A binder that docks against the exposed edge of a β-strand has a twofold chemical problem: it must replace the water around backbone amides and carbonyls, and it must accommodate the charged and nonpolar side chains nearby. The site considered here, on a 3-hydroxyacyl-ACP dehydratase from Mucilaginibacter, sets such a lysine-rich edge beside a helix and loops. All structures and binding effects described, however plausible, are predictions rather than measurements.

Target sequence: MPVNNNDLFHVLRIDKLDGMIVAKLGIDRDSEILKGHFPGHPVVPGACMLQVVKDVLEDSLGTTLRLKKADHLKFMSLVDPTERETVQLEIVYRDAGQEETFVTAKVSADENICFKLQCTFVKI

Starting binder, a 63-residue minibinder: SIEELLKALKKKIEEFNKQKKPDIFEVITELQAMAAEAIPYFIYTYDEDKNEWSVRLDEEELQ

The binder's first strand pairs with the target backbone, Tyr44 with target Leu73 and Tyr46 with target Ala70, and Glu48 extends the pairing to target Lys68. Its second helix lays Phe25 and Ile28 against target Ala47 and Leu50, while Asp58 and Glu61 form salt bridges with target Lys74. Every substitution is made in the binder, and each mutant is built from and compared with the baseline, the best design so far.

For p.Phe25His, p.Gln32Lys, p.Phe42Trp and p.Glu61Arg together, the predicted verdict is strongly detrimental. No reliable complex emerges, so the new contacts are unknown. The mutant makes a nonpolar helix contact more polar and puts a positive charge where Glu61 paired with target Lys74. Either could hurt, but the substitutions cannot be separated.

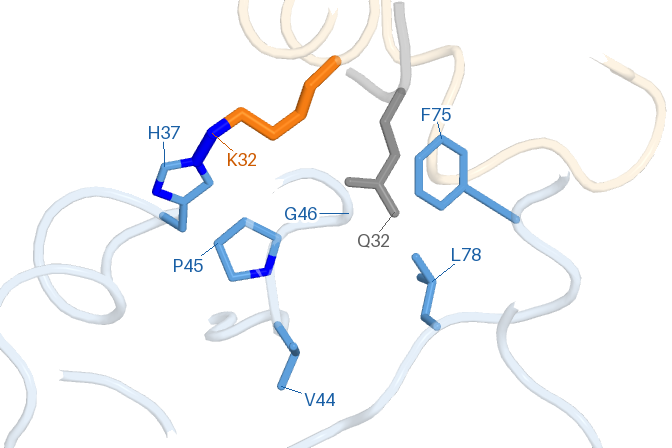
The p.Gln32Lys site near target Pro45, Gly46 and Phe75, with the old side chain gray, the new one orange and target residues blue. Throughout, dashed lines are the polar contacts of just the one model drawn; some don't hold up in repeat predictions, and the text doesn't count them.

What p.Glu61Asp produces is essentially unaltered predicted binding. Aspartate keeps the salt bridge to target Lys74, whose flexible side chain can presumably reach a carboxylate held one methylene closer to the binder's loop.

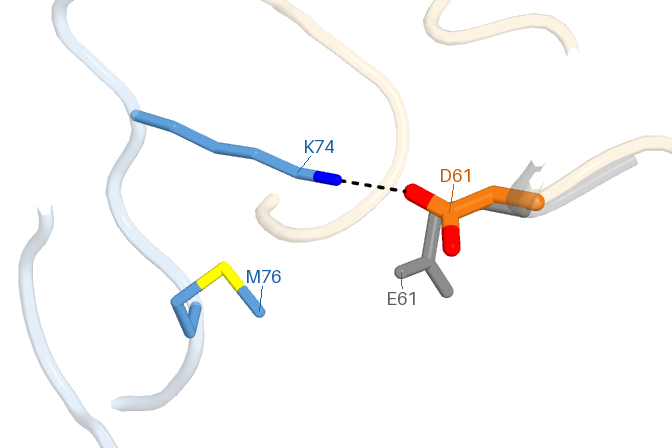
The p.Glu61Asp site with target Lys74 and Met76.

In a word, the computed effect of p.Thr45Ser is neutral. On the first strand, threonine only grazes target Ala70 and Asp71, whereas serine hydrogen-bonds to the Asp71 backbone. Such a bond may simply replace one to water, and the baseline stands.

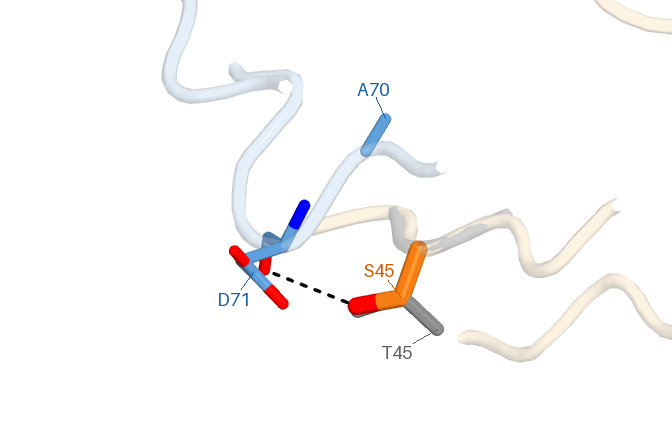
The p.Thr45Ser site with target Ala70 and Asp71.

According to the prediction, the p.Ile39Glu mutant binds better than the baseline. Isoleucine in this loop rests against target Phe75, Met76 and Leu78; glutamate keeps only Phe75, and binder Ile43 and Glu61 both lose target Lys74. These contacts do not explain the gain. Glu39 is carried forward.

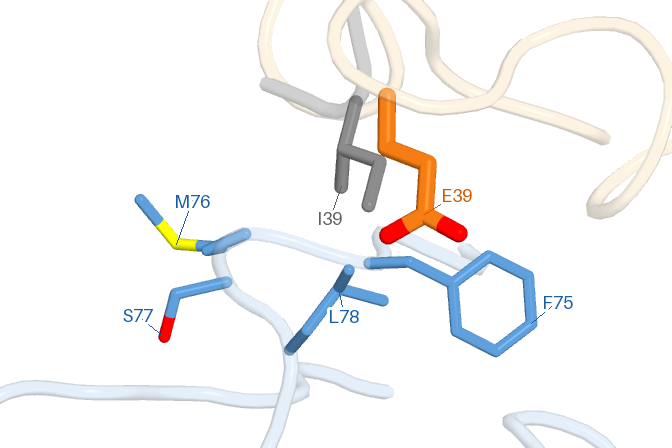
The p.Ile39Glu site with target Phe75, Met76, Ser77 and Leu78.

Against this baseline, the mutant with p.Tyr46Lys and p.Asp49Phe is expected to be much the weaker binder. Lys46 retains the backbone pairing with target Ala70 and adds contacts, including target Lys69, while Phe49 finds no lasting partner. Binder Ile24 loses target Leu67, and Glu48 loses its salt bridge to target Arg66. Adding a lysine and removing an acid beside this basic stretch may be electrostatically costly.

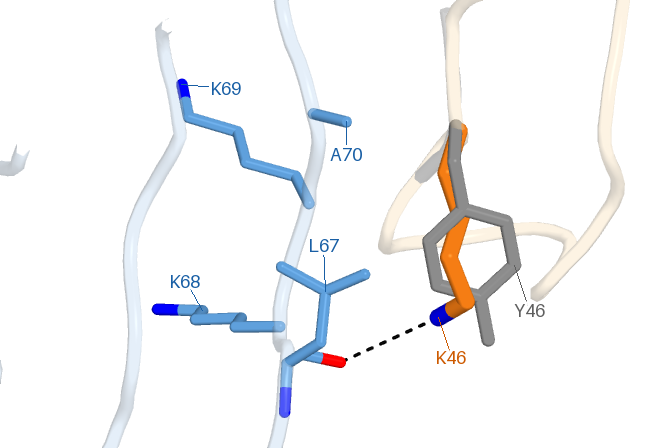
The p.Tyr46Lys site with target Leu67, Lys68, Lys69 and Ala70.

The computed verdict on p.Glu39Leu, p.Ile43Gly, p.Trp53Val and p.Arg56Lys is strongly unfavorable. Leu39 reaches target Leu78, but Gly43 gives up target His72, Val53 loses the tryptophan's contact with target Leu73, and Lys56 makes no steady contact. Glycine favors strands poorly and valine fills far less space than tryptophan, so the binder's sheet may itself be loosened.

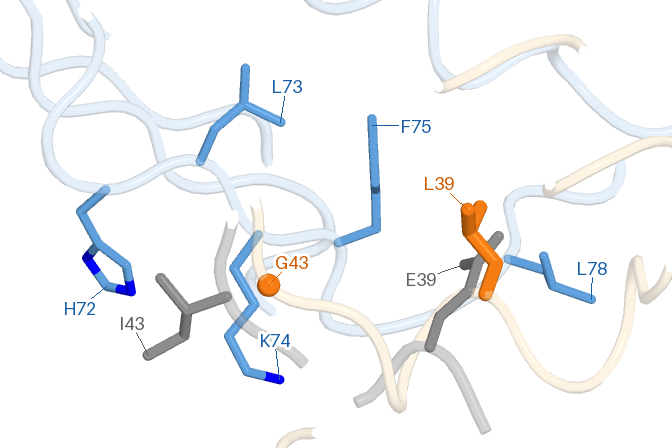
The p.Glu39Leu and p.Ile43Gly sites with target His72, Leu73, Phe75 and Leu78.

Combining p.Phe25Asn with p.Arg56Tyr produces little change in modelled binding. Phenylalanine spans target Ala47, Leu50 and Gln51, while asparagine touches only Ala47. Tyr56 gives up the arginine's marginal contact with the target strand. A ring at binder position 25 thus seems dispensable in this background, although the baseline keeps it.

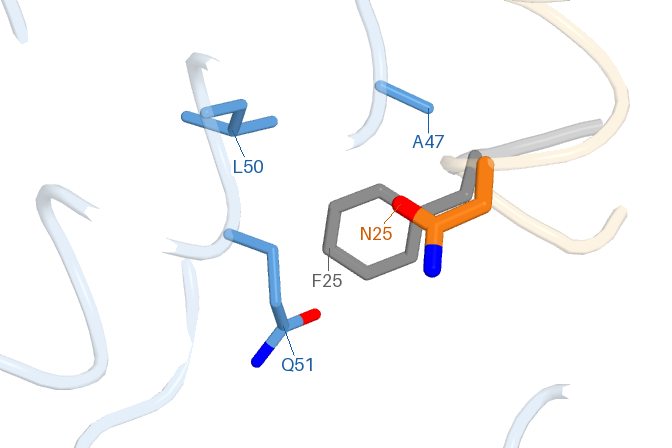
The p.Phe25Asn site with target Ala47, Leu50 and Gln51.

The predicted effect of p.Thr29Phe, p.Gln32Glu, p.Glu39Ile and p.Pro40Glu is best summed up as neutral. Phe29 gains target His37 and Pro45, Glu32 preserves the hydrogen bond to the target Gly46 backbone, and Ile39 reaches target Leu78. Glu40 keeps the proline's backbone bond to target Lys74, as befits a main-chain interaction. The added packing brings no net benefit, and nothing is retained.

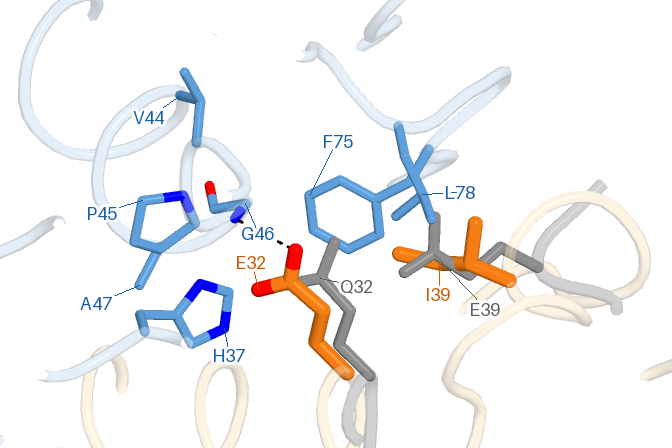
The p.Gln32Glu and p.Glu39Ile sites with target Pro45, Gly46, Phe75 and Leu78.

The mutant bearing p.Ile28Gln, p.Gln32Tyr, p.Glu39His and p.Glu48Gln is predicted to bind far worse than the baseline. Gln28 trades target Ala47 for Gly46, placing an amide beside target Phe75, and binder Phe25 loses target Leu50 and Gln51. Tyr32 meets target Phe75 and Leu78 without a hydrogen bond, His39 bonds to the Phe75 backbone, and Gln48 forfeits the salt bridge to target Arg66. The helix appears to sit less well.

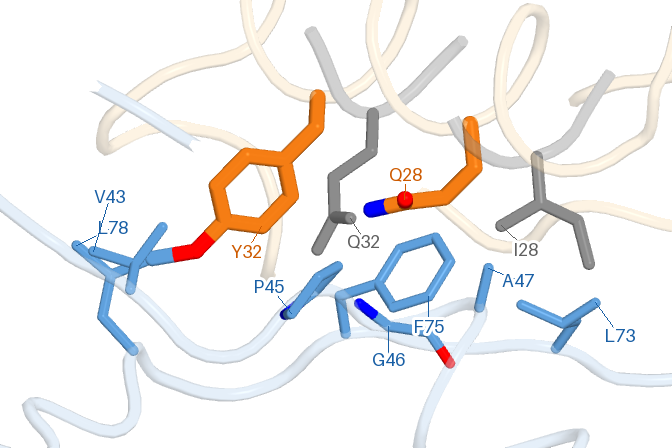
The p.Ile28Gln and p.Gln32Tyr sites with target Gly46, Ala47, Phe75 and Leu78.

Relative to the baseline, a mutant with only p.Gln32Tyr and p.Glu48Gln is probably an equally good binder. Tyr32 now hydrogen-bonds to the target Val44 backbone and lies against target Pro45, Gly46, Phe75 and Leu78. Gln48 keeps its backbone pairing but not the salt bridge. A gain and a loss may cancel, and neither substitution is adopted. The preceding decline therefore probably involves Gln28, His39 or both.

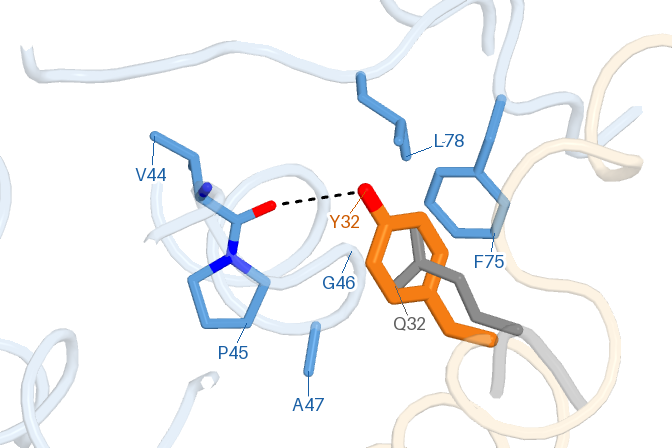
The p.Gln32Tyr site with target Val44, Pro45, Gly46, Phe75 and Leu78.

For p.Pro40Ser, p.Phe42Lys, p.Tyr44Phe and p.Glu48Ile, the modelled verdict is severely detrimental. The mutant cannot be placed dependably on the target. These positions lie along or beside the paired strand, and Lys42 brings charge to a site near target Leu73 and Lys74. Because Phe42 hardly touches the target, any role it has may be in supporting the binder's fold.

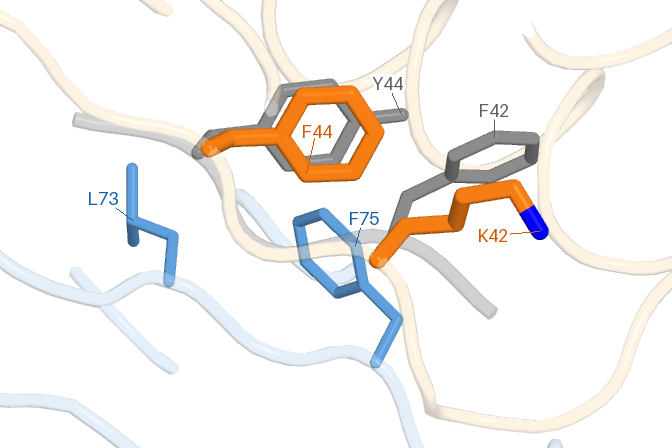
The p.Tyr44Phe and p.Phe42Lys sites with target Leu73 and Phe75.

What p.Ile28Val, p.Gln32Tyr, p.Glu39Ala and p.Pro40Lys produce together is tighter predicted binding. Val28 keeps target Ala47 and Phe75, while Tyr32 again bonds to the target Val44 backbone and covers the adjoining nonpolar surface. Ala39 only brushes Phe75, and Lys40 adds target Met76 to the existing backbone bond. Tyr32 made these same contacts in a neutral mutant, so it cannot be credited alone. All four substitutions enter the baseline.

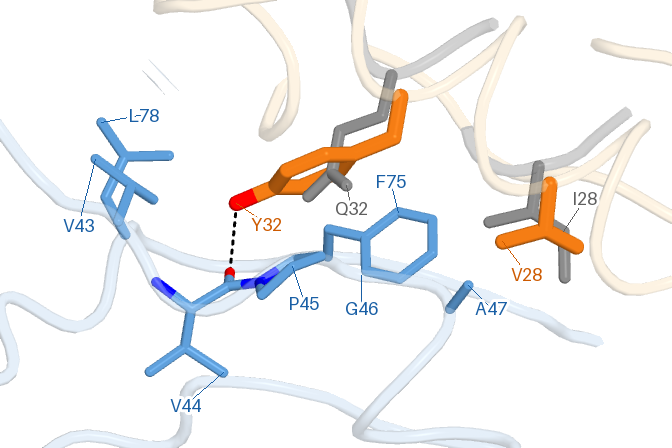
The p.Gln32Tyr and p.Ile28Val sites with target Val44, Gly46, Ala47 and Phe75.

In brief, the prediction for p.Val28Tyr is much worse. The tyrosine adds a hydrogen bond to the target Gly46 backbone and reaches target Leu73, but binder Tyr32 loses Gly46 and its bond to target Val44, and Lys40 loses target Met76. The ring is probably too bulky for a space that valine or isoleucine fits, and so displaces its neighbors.

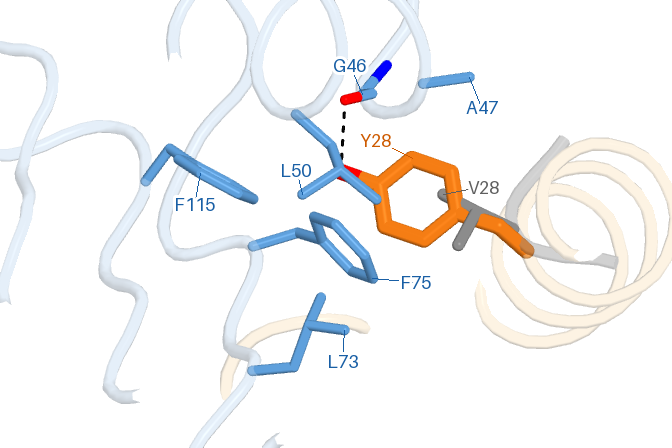
The p.Val28Tyr site with target Gly46, Ala47, Leu73 and Phe75.

According to the prediction, the p.Thr29Asn mutant binds much as the baseline does. Asparagine exchanges a glancing contact with target Ala47 for a hydrogen bond to target His37. As with the earlier Phe29 mutant, engaging this histidine yields no evident advantage, and Thr29 stays.

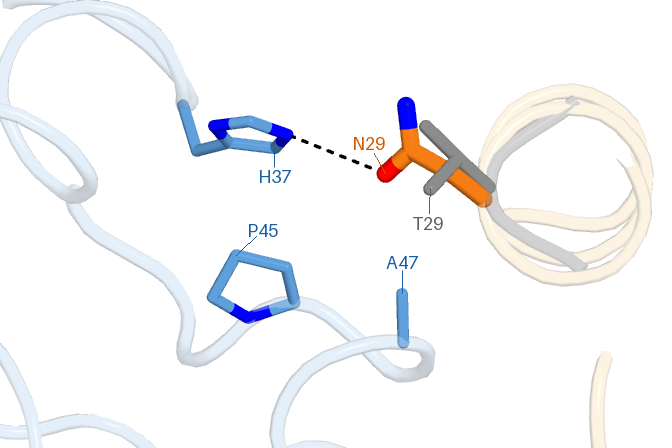
The p.Thr29Asn site with target His37, Pro45 and Ala47.

Compared with the baseline, the mutant with p.Tyr32Val, p.Lys40Tyr, p.Phe42Lys and p.Tyr46Val is expected to be a far weaker binder. No credible binding mode is found. Valine can supply neither the reach and hydroxyl of Tyr32 nor the broad ring that Tyr46 offers target Leu67. All three mutants that replace Phe42 lack a reliable complex, which is suggestive, although each carries other substitutions.

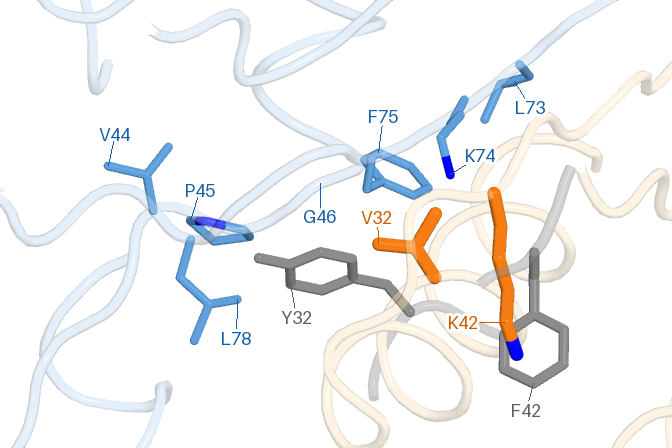
The p.Tyr32Val and p.Phe42Lys sites, laid onto the earlier design's pose, with target Val44, Leu73, Lys74 and Phe75.

The predicted verdict on p.Phe25Asp, p.Val27Ile, p.Ala39Pro and p.Tyr44Phe is detrimental. Asp25 scarcely meets the target helix, and binder Ile24 loses target Leu67. Position 27 stays off the interface, Pro39 leans on target Phe75, and Phe44 reproduces the tyrosine's contacts. Since a mutant with Asn25 was tolerated, a charge near target Ala47 and Leu50 is a likelier cause than loss of the ring.

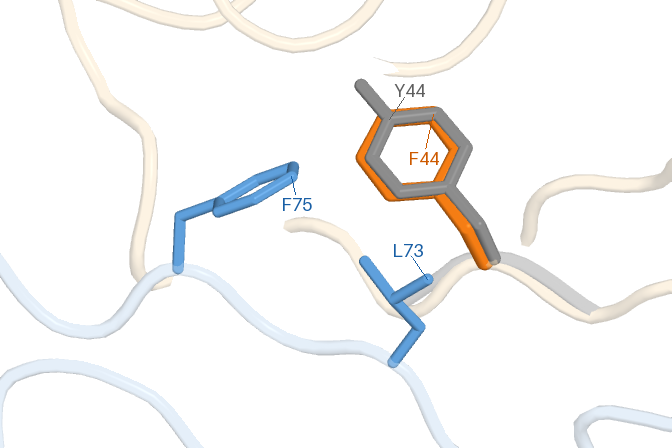
The p.Tyr44Phe site with target Leu73 and Phe75.

Pairing p.Lys40Leu with p.Tyr44Ala produces much weaker modelled binding. Leu40 keeps the lysine's contacts and adds a backbone bond to target Phe75. Ala44 still pairs with the target Leu73 backbone but no longer covers Leu73 or Phe75, and binder Tyr32 loses its bond to target Val44. The vacancy left by the ring is the more plausible cause, suggesting that backbone pairing needs nonpolar support.

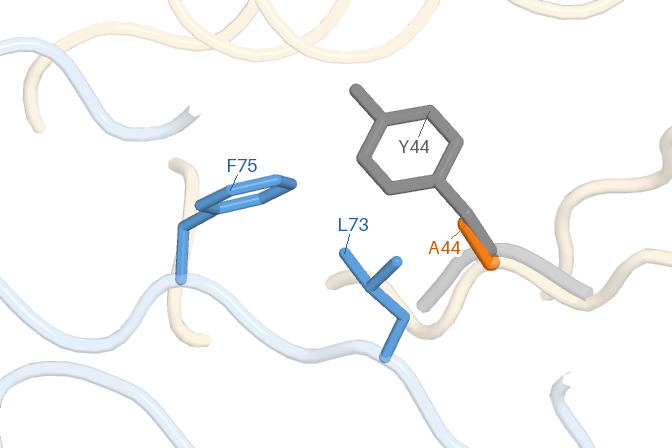
The p.Tyr44Ala site with target Leu73 and Phe75.

Summed up in a word, the prediction for p.Phe25Tyr with p.Ala39Ile is better. Tyr25 preserves the contacts with target Ala47, Leu50 and Gln51, and Ile39 extends over target Phe75, Ser77 and Leu78, although binder Tyr44 loses Phe75 and Ile43 loses target Lys74. Fuller loop packing may help, but replacing Ile39 was favorable earlier, so its value may depend on its neighbors, or the gain may come from Tyr25. Both substitutions are kept.

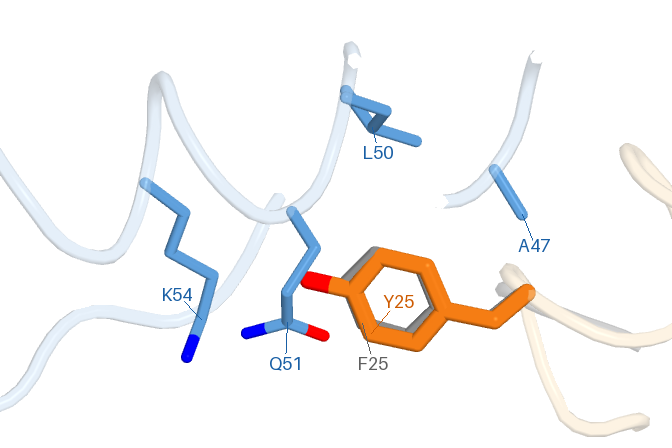
The p.Phe25Tyr site with target Ala47, Leu50, Gln51 and Lys54.

This mutant is the best design overall and is predicted to bind far better than the start, with a confidently modelled interface. Position 39 having returned to isoleucine, the net substitutions are p.Phe25Tyr, p.Ile28Val, p.Gln32Tyr and p.Pro40Lys.

Final binder: SIEELLKALKKKIEEFNKQKKPDIYEVVTELYAMAAEAIKYFIYTYDEDKNEWSVRLDEEELQ

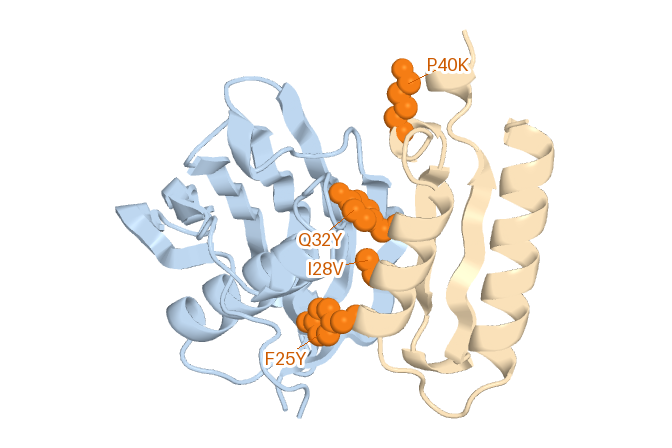
The final complex, target in pale blue and binder in pale orange, with side chains that differ from the start as orange spheres.

For this target, the predictions favor a paired strand backed by well-fitted nonpolar side chains. Binder positions 44, 46 and 48 carry the backbone pairing, with an aromatic ring at 44 against target Leu73 and tyrosine at 46 against target Leu67. On the helix, they favor a compact aliphatic residue at 28 and, in the best combinations, a ring at 25 and a tyrosine at 32 that covers target Phe75 and Leu78 while bonding to the Val44 backbone. In the loop, Lys40 meets target Met76, whereas the preference at 39 appears to depend on context. Acids at binder positions 48 and 58 complement target Arg66 and Lys74, though the Arg66 salt bridge is not indispensable.

The predictions most clearly disfavor a bulky ring at binder position 28. With less certainty, because the substitutions came in groups, they also disfavor glutamine there, aspartate at 25, replacing Phe42, stripping the side chains at 43, 44 or 53, and adding positive charge opposite the target's basic strand. Extra hydrogen bonds from positions 29 and 45 bring no predicted benefit on their own.